Varying a nanobody against a VPS28 C-terminal domain-containing protein

A tryptophan on a helix near the target's N-terminus was the most distinctive residue of the site, a mostly helical surface where leucines and methionines lay among polar side chains. The target was a VPS28 C-terminal domain-containing protein from Enterobacterales, possibly a single domain of it, and the binder was a nanobody. All structures and effects on binding described here were predicted by computer, and none was measured in a laboratory.

Target sequence: MTGWHLKLWRKSMLWKRERAATELGVSLRTYKSYENAKEVKRAVGLATVTLSLISMMPTLKTEQVSRERLVQLLGEMTESVNTEG

Starting nanobody: QVQLVESGGGLVQAGGSLRLSCAASGFTVSDYNFGWYRQAPGKQRELVAAILALRYPNYGDSVKGRFTISRGNAKNTVYLQMNSLSVEDTAVYYCARDKTEGLSLYFDPDDLYWGQGTQVTVSS

Here is the predicted structure of the unmutated complex.
Amino acid sequence: MTGWHLKLWRKSMLWKRERAATELGVSLRTYKSYENAKEVKRAVGLATVTLSLISMMPTLKTEQVSRERLVQLLGEMTESVNTEG
Amino acid sequence: QVQLVESGGGLVQAGGSLRLSCAASGFTVSDYNFGWYRQAPGKQRELVAAILALRYPNYGDSVKGRFTISRGNAKNTVYLQMNSLSVEDTAVYYCARDKTEGLSLYFDPDDLYWGQGTQVTVSS
Repeated sequence: MTGWHLKLWRKSMLWKRERAATELGVSLRTYKSYENAKEVKRAVGLATVTLSLISMMPTLKTEQVSRERLVQLLGEMTESVNTEG
Repeated sequence: QVQLVESGGGLVQAGGSLRLSCAASGFTVSDYNFGWYRQAPGKQRELVAAILALRYPNYGDSVKGRFTISRGNAKNTVYLQMNSLSVEDTAVYYCARDKTEGLSLYFDPDDLYWGQGTQVTVSS
């Protein structure tokens, strides 16, 4: 994951950088350096998957989602950070 | 072929409401992620509302509580209901679909299908 992909993820969450820094448990200055980096740490990439899953929980609690669709979702989300598949 | 056609824009007084429609053809709206973007004069295009697969709809802070994104699967259409409009909401509004099927974590603006845009003008 590049810093640019992290920026796209944050924008797609509809967050300002301040909120993204809070959610990652880092300072705003540190978070800005992540978005400007060529590559982010693996831990940051894994955190974006976790934060995205948290954002899905209200829907999963209130809608019927088939086992097959849930497995597809989880597989695709984890594949996005998995370099070996 | 993928087509997105926006409609429902126009001139409205402050405090008014509009509903934008994004009619889709060539695919099924329930299978894809959608966003509504807007571009005000002299500004960059910005995402204001998104509906990602299996995610609760999400909104930018300036529109939260006033705008609602939804899918109308029977009409294969995505909507943006805009209430309590102000002059700051004046922009061209674009519907966008992710090029990847389903379940992407994010939109890449360089890799979306875009509609043509519909103008929304809010007068005081």

Residues were numbered sequentially along each chain, without an antibody numbering scheme. Each step was compared with the parent sequence, meaning the best design up to that point.

The first step, Y106V, changed a CDR3 tyrosine that rested against the target's His5, Leu8 and Trp9. With this mutation, predicted affinity fell, and the nanobody could not be placed reliably. Valine may have been too small to steady this interface, and the tyrosine stayed.

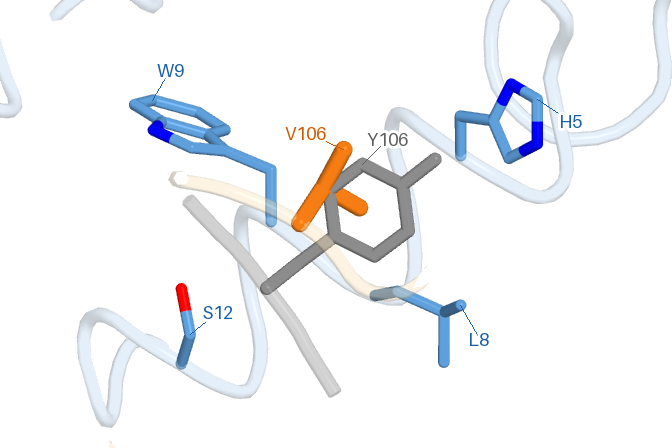
Y106V beside target His5, Leu8 and Trp9, with the old side chain gray, the new one orange and target residues blue. The close-ups each come from a single predicted structure, whose polar contacts are dashed; the text counts only contacts that most of the models share.

Y59L/L103Y altered a CDR2 tyrosine that grazed target Leu14 and a CDR3 leucine lying against target Gln72, Leu73 and Glu76. The pair was predicted to make the binder neither tighter nor looser, and was not kept. Tyr103 lost Glu76, and binder Leu54 lost its backbone hydrogen bond to target Thr59. Meanwhile, binder Asp31 and Asp61 formed salt bridges with target Arg69 and Lys16, respectively, and binder Asn58 met target Met13. Gains and losses may have cancelled.

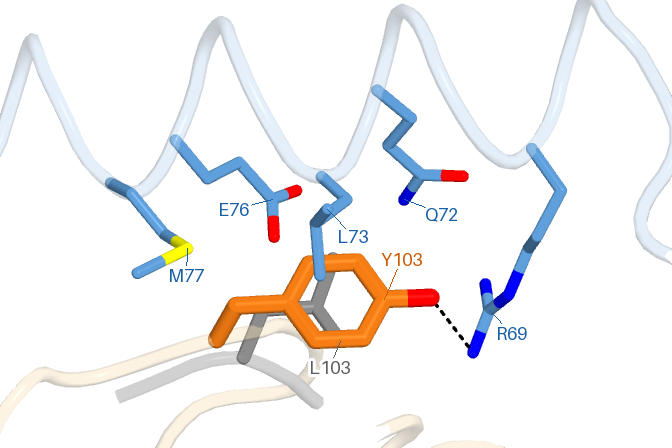
L103Y with target Gln72, Leu73 and Glu76.

Y106I put isoleucine in place of the ring lying on target His5, Leu8 and Trp9. The variant showed a predicted loss of affinity and was dropped. No dependable pose emerged, suggesting that a branched aliphatic side chain could not replace the ring in this parent sequence.

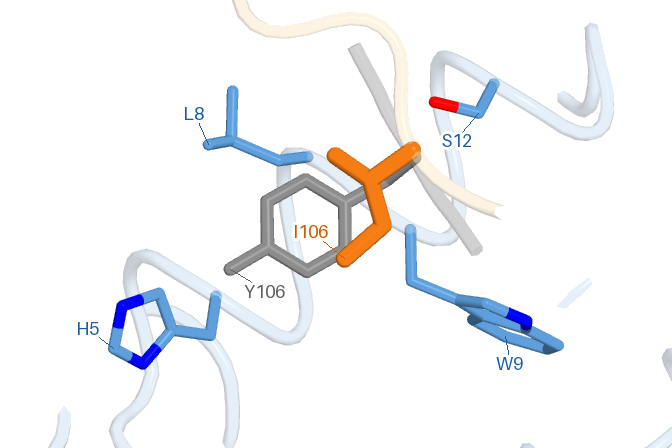
Y106I with target His5, Leu8 and Trp9.

F107L changed a CDR3 phenylalanine whose backbone hydrogen-bonded to target Ser12. The mutation seemed not to matter for modelled binding and was set aside. Leucine preserved that bond, which needs no particular side-chain group, although binder Arg55 lost its hydrogen bond to target Ser52. The aromatic ring appeared dispensable here.

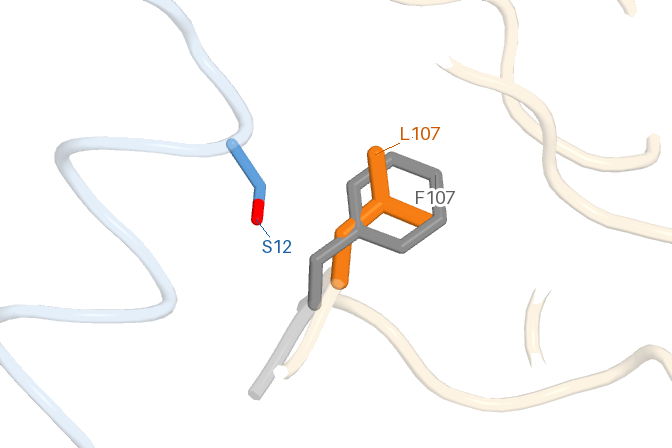
F107L with target Ser12.

N58Y replaced a CDR2 asparagine that touched Leu14 in a target loop. Through this change, computed affinity dropped, so asparagine remained. The variant had no trustworthy placement, but a large, rigid ring may have been hard to fit beside the loop.

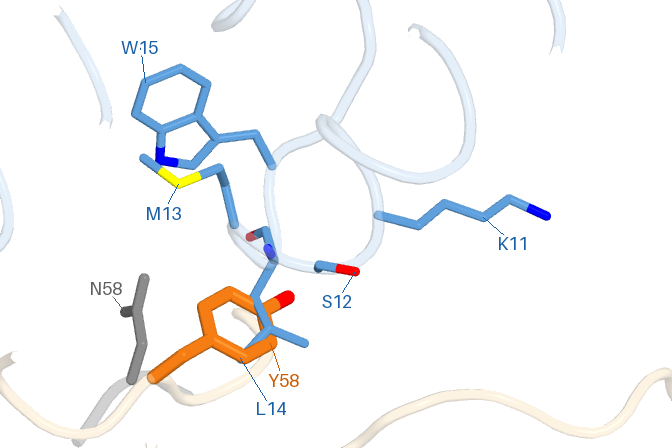
N58Y, laid onto the earlier design's pose, near target Ser12, Met13 and Leu14.

Y56F removed the hydroxyl from a CDR2 tyrosine whose backbone hydrogen-bonded to target Thr59. The binder was expected to hold about as tightly as the parent sequence, which was retained. Phenylalanine kept the bond and leaned on target Pro58, so the hydroxyl apparently contributed little.

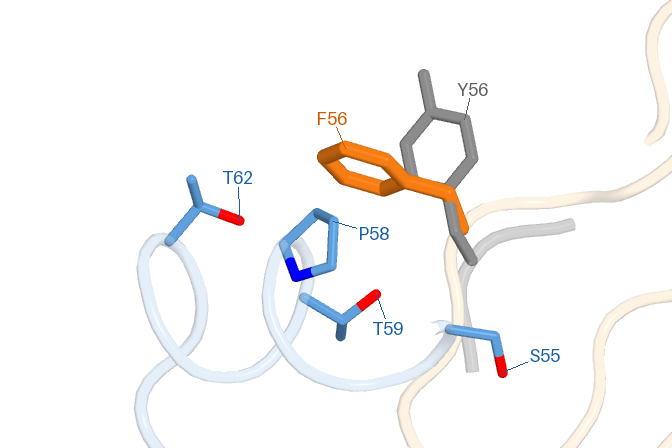
Y56F with target Pro58 and Thr59.

N58I exchanged the asparagine beside target Leu14 for a hydrophobic residue. The result was a predicted affinity loss, and the mutation was discarded. The binding geometry became uncertain. Isoleucine branches close to the backbone and, like tyrosine, may have had an awkward shape for this spot.

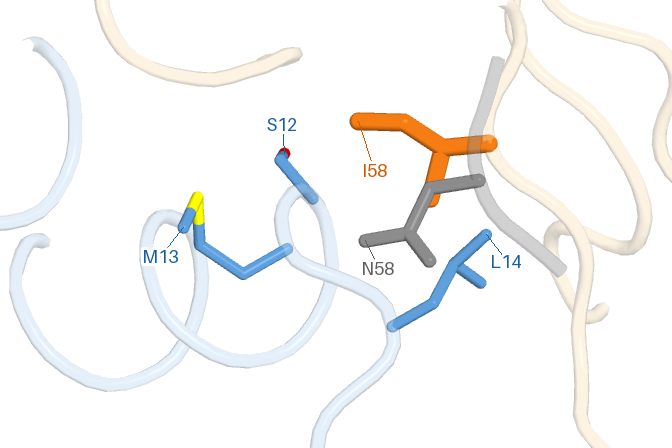
N58I with target Ser12, Met13 and Leu14.

L54F/N58M changed that same asparagine along with a CDR2 leucine that touched target Val65 and Leu73 and bonded through its backbone to Thr59. The pair seemed to help predicted binding and entered the parent sequence. Phe54 kept those contacts and added target Met56, Leu60 and Arg69, while the flexible Met58 only brushed target Ser12, Met13 and Leu14. Binder Arg55 traded its hydrogen bond to target Ser52 for contact with Ser55. Fuller coverage of a hydrophobic patch was a plausible cause, though neither mutation was tried alone.

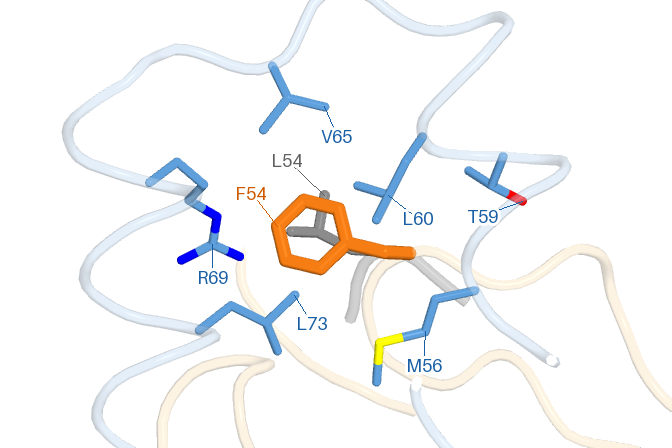
L54F with target Met56, Leu60, Val65, Arg69 and Leu73.

L52F enlarged a CDR2 leucine that scarcely reached target Ser12. With this mutation, predicted affinity rose sharply, and it was carried forward. Phenylalanine itself still only skimmed Ser12, so its own contacts did not explain the gain. Elsewhere, binder Glu101 gained a backbone hydrogen bond to target Arg69 and binder Leu105 reached target Ser52, while binder Phe54 lost its backbone bond to target Thr59. The ring may have helped to position the binding loops.

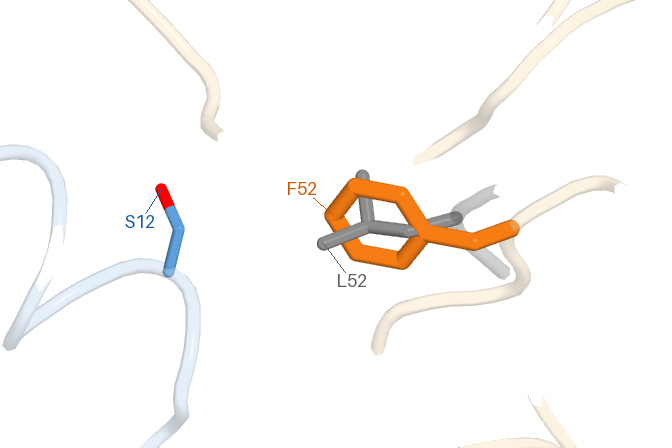
L52F with target Ser12.

A53G/Y59R changed two lightly engaged CDR2 residues, an alanine near target Thr59 and Arg69 and the tyrosine near target Leu14. Together they were predicted to make a much looser binder and were rejected. Gly53 had no stable contact, and Arg59 only grazed Leu14. Hydrogen bonds from binder Tyr56 to target Thr62 and from the binder's Glu101 backbone to target Arg69 disappeared. Either glycine's flexibility or the loss of the tyrosine could have unsettled CDR2.

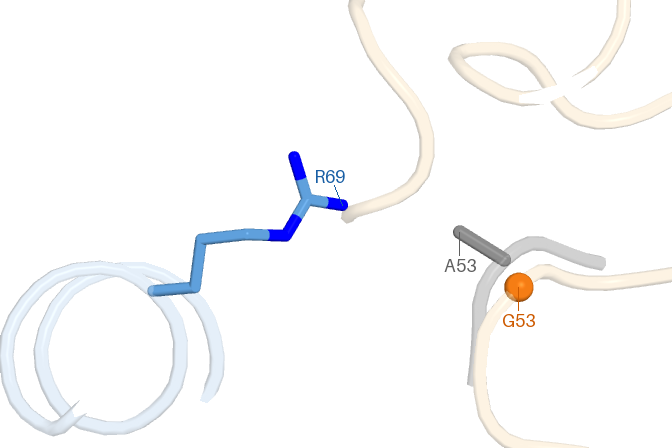
A53G with target Arg69.

F54Q put a polar amide in place of the ring that contacted target Met56, Leu60, Val65, Arg69 and Leu73. The variant showed a large predicted loss of affinity, and phenylalanine stayed. No reliable complex was obtained, probably because glutamine suited this largely nonpolar patch poorly.

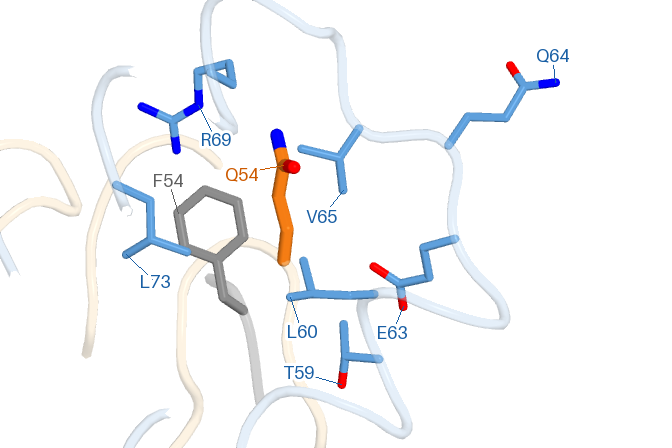
F54Q, laid onto the earlier design's pose, near target Leu60, Val65, Arg69 and Leu73.

F52W enlarged the ring that skimmed target Ser12. This seemed to help computed binding, and tryptophan joined the parent sequence. It now sat against Ser12, while binder Met58 settled onto target Met13. The broader indole likely closed a gap that leucine and phenylalanine had left open.

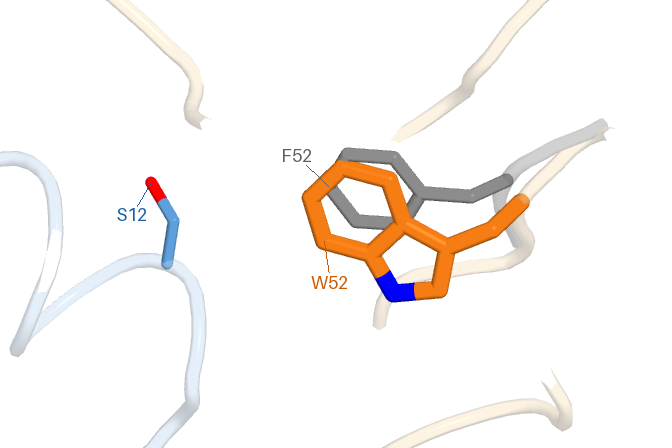
F52W with target Ser12.

Y106V was then applied to this parent sequence, in which the tyrosine touched target Leu8 and Trp9. Predicted affinity held steady, and the mutation was not adopted. Valine kept both contacts, binder Leu105 gained target Met56, and the binder's framework Leu47 lost target Ser12. The same mutation had hurt the starting design, so the remodelled CDR2 may have made the interface less dependent on this ring. A mutation's effect can change with the sequence around it.

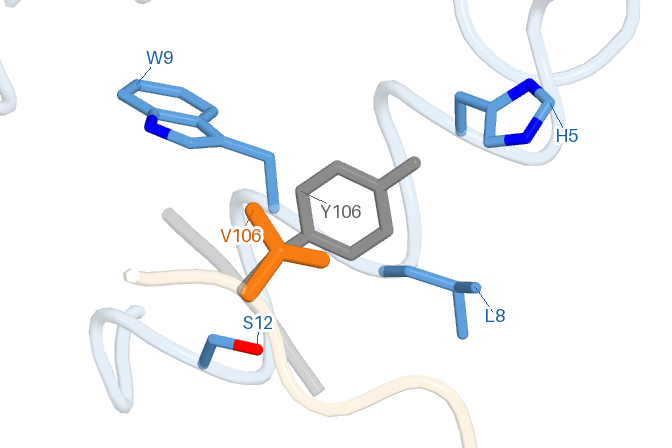
Y106V with target His5, Leu8, Trp9 and Ser12.

F54L/Y106H replaced two rings, the first lying on target Met56, Val65, Arg69 and Leu73 and the second on target Leu8 and Trp9. The binder was expected to be far looser, and the parent sequence stood. No convincing pose was found. Leucine offered less hydrophobic surface and histidine more polarity, but their effects could not be separated.

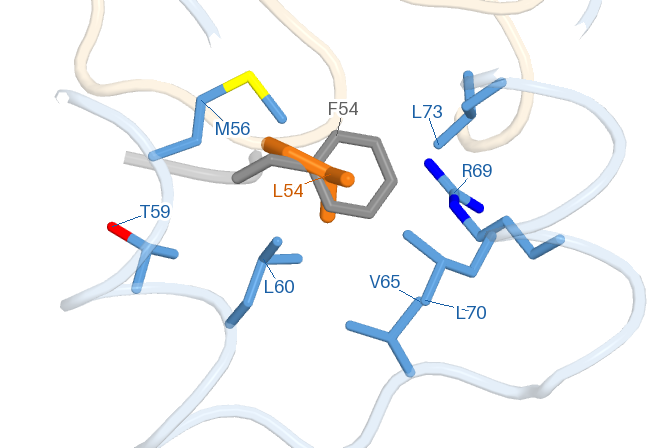
F54L with target Met56, Val65, Arg69 and Leu73.

Y59R/L103I changed the tyrosine at the edge of target Leu14 and the leucine against target Gln72, Leu73 and Glu76. A large loss of predicted affinity followed, and neither mutation was kept. Arg59 made no lasting contact and Ile103 held only Gln72, although binder Phe54 regained target Leu60. Poorer packing at position 103 was one possible cause. Y59R was another, having now appeared in two much weaker predicted binders, though never alone.

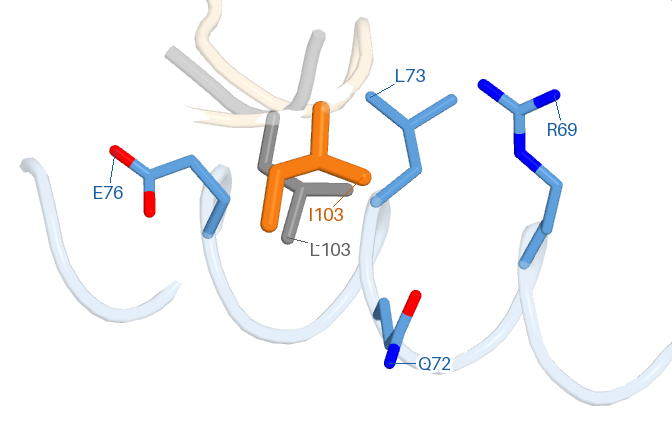
L103I with target Gln72, Leu73 and Glu76.

R55N/Y106V shortened a CDR2 arginine, which hydrogen-bonded to target Ser55 and lay against it and Met56, along with the tyrosine on target Leu8 and Trp9. The pair seemed to hurt modelled binding and was dropped. Val106 kept both contacts, but Asn55 had no steady partner. Binder Tyr56 shifted from target Pro58 and Thr59 to hydrogen bonds with Ser55, binder Glu101 lost its bond to target Arg69, and binder Phe54 picked up target Leu60. Because Y106V alone had been neutral in this parent sequence, R55N was the likelier cause.

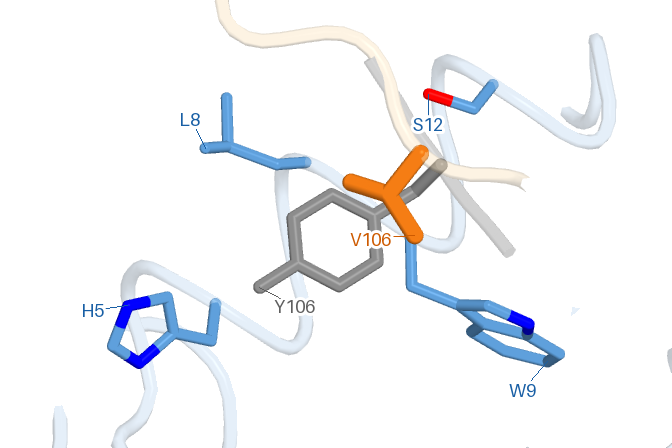
Y106V near target Leu8 and Trp9.

R55L exchanged that arginine, with its hold on target Ser55 and Met56, for a nonpolar residue. Through this mutation, computed affinity fell steeply, so arginine remained. Leucine kept only Met56, and the backbone bond from binder Glu101 to target Arg69 was lost again. The position appeared to need both length and a hydrogen-bonding tip, a combination that neither leucine nor asparagine offered.

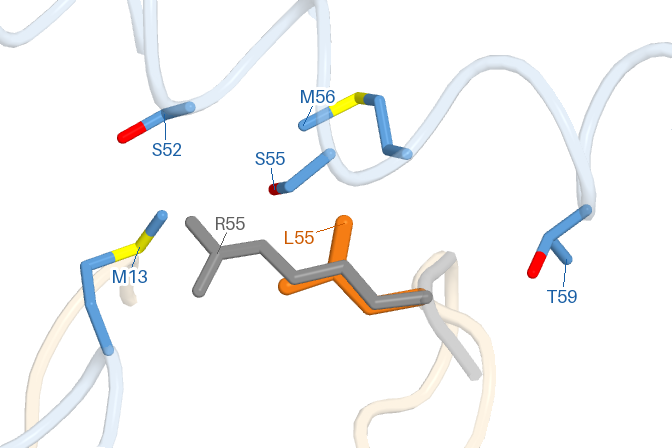
R55L with target Ser52, Ser55 and Met56.

Y56H changed the tyrosine that rested on target Pro58 and bonded through its backbone to Thr59. It was predicted to leave the binder neither tighter nor looser, and was not taken up. Histidine preserved both interactions. Together with the earlier phenylalanine, this suggested that several flat rings could serve here.

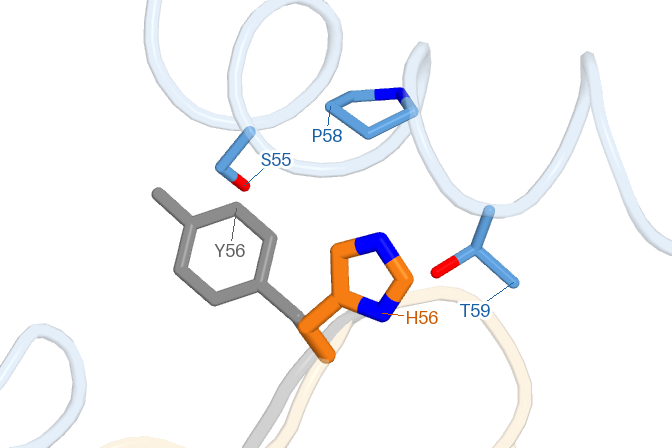
Y56H with target Ser55, Pro58 and Thr59.

F107T placed a small polar residue where phenylalanine made a backbone hydrogen bond to target Ser12. The variant showed a large predicted affinity loss and was discarded. Its pose was unresolved, and the backbone contact alone did not explain the result. Since leucine had been tolerated in the starting design, hydrophobic bulk here may have supported the shape of CDR3.

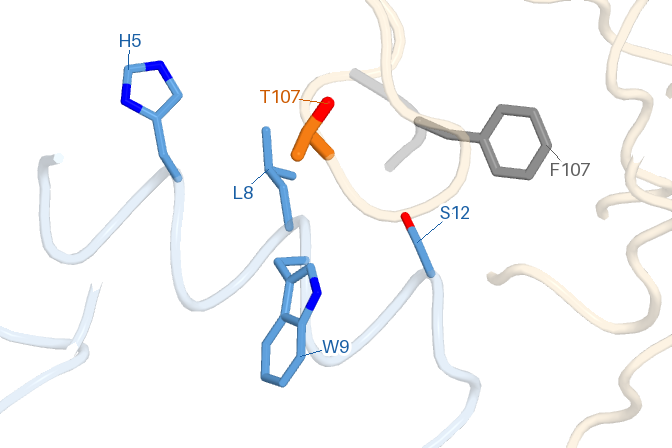
F107T, laid onto the earlier design's pose, near target Leu8, Trp9 and Ser12.

The best design overall carried L52W/L54F/N58M. It ranked far above the start in predicted binding, and its interface was modelled with confidence.

Final nanobody: QVQLVESGGGLVQAGGSLRLSCAASGFTVSDYNFGWYRQAPGKQRELVAAIWAFRYPMYGDSVKGRFTISRGNAKNTVYLQMNSLSVEDTAVYYCARDKTEGLSLYFDPDDLYWGQGTQVTVSS

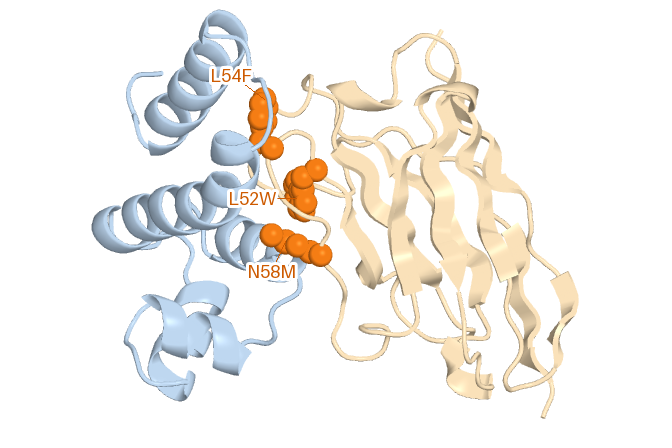
The whole final complex, with the target pale blue, the binder pale orange and side chains that differ from the start as orange spheres.

Against this target, the predictions favored large aromatic residues in CDR2: tryptophan at binder position 52 against target Ser12, and phenylalanine at 54 over target Met56, Val65, Arg69 and Leu73. They also favored a long, hydrogen-bonding arginine at 55 for target Ser55 and Met56, and accepted any of the rings tried at 56, beside target Pro58 and Thr59. Flexible methionine fitted at 58 near target Met13, although its own contribution was never isolated.

In CDR3, the preferred design kept leucine at 103 against target Gln72, Leu73 and Glu76, leucine at 105 against target Ser52 and Met77, and a backbone bond from 101 to target Arg69. A sizeable hydrophobic residue suited 107. Tyrosine was the safest choice at 106 for target Leu8 and Trp9, with valine tolerated only after CDR2 had changed. The predictions argued against glutamine at 54, shorter side chains at 55, tyrosine or isoleucine at 58 and threonine at 107. Less certainly, because the evidence came from paired mutations, they also disfavored glycine at 53, arginine at 59, isoleucine at 103 and histidine at 106.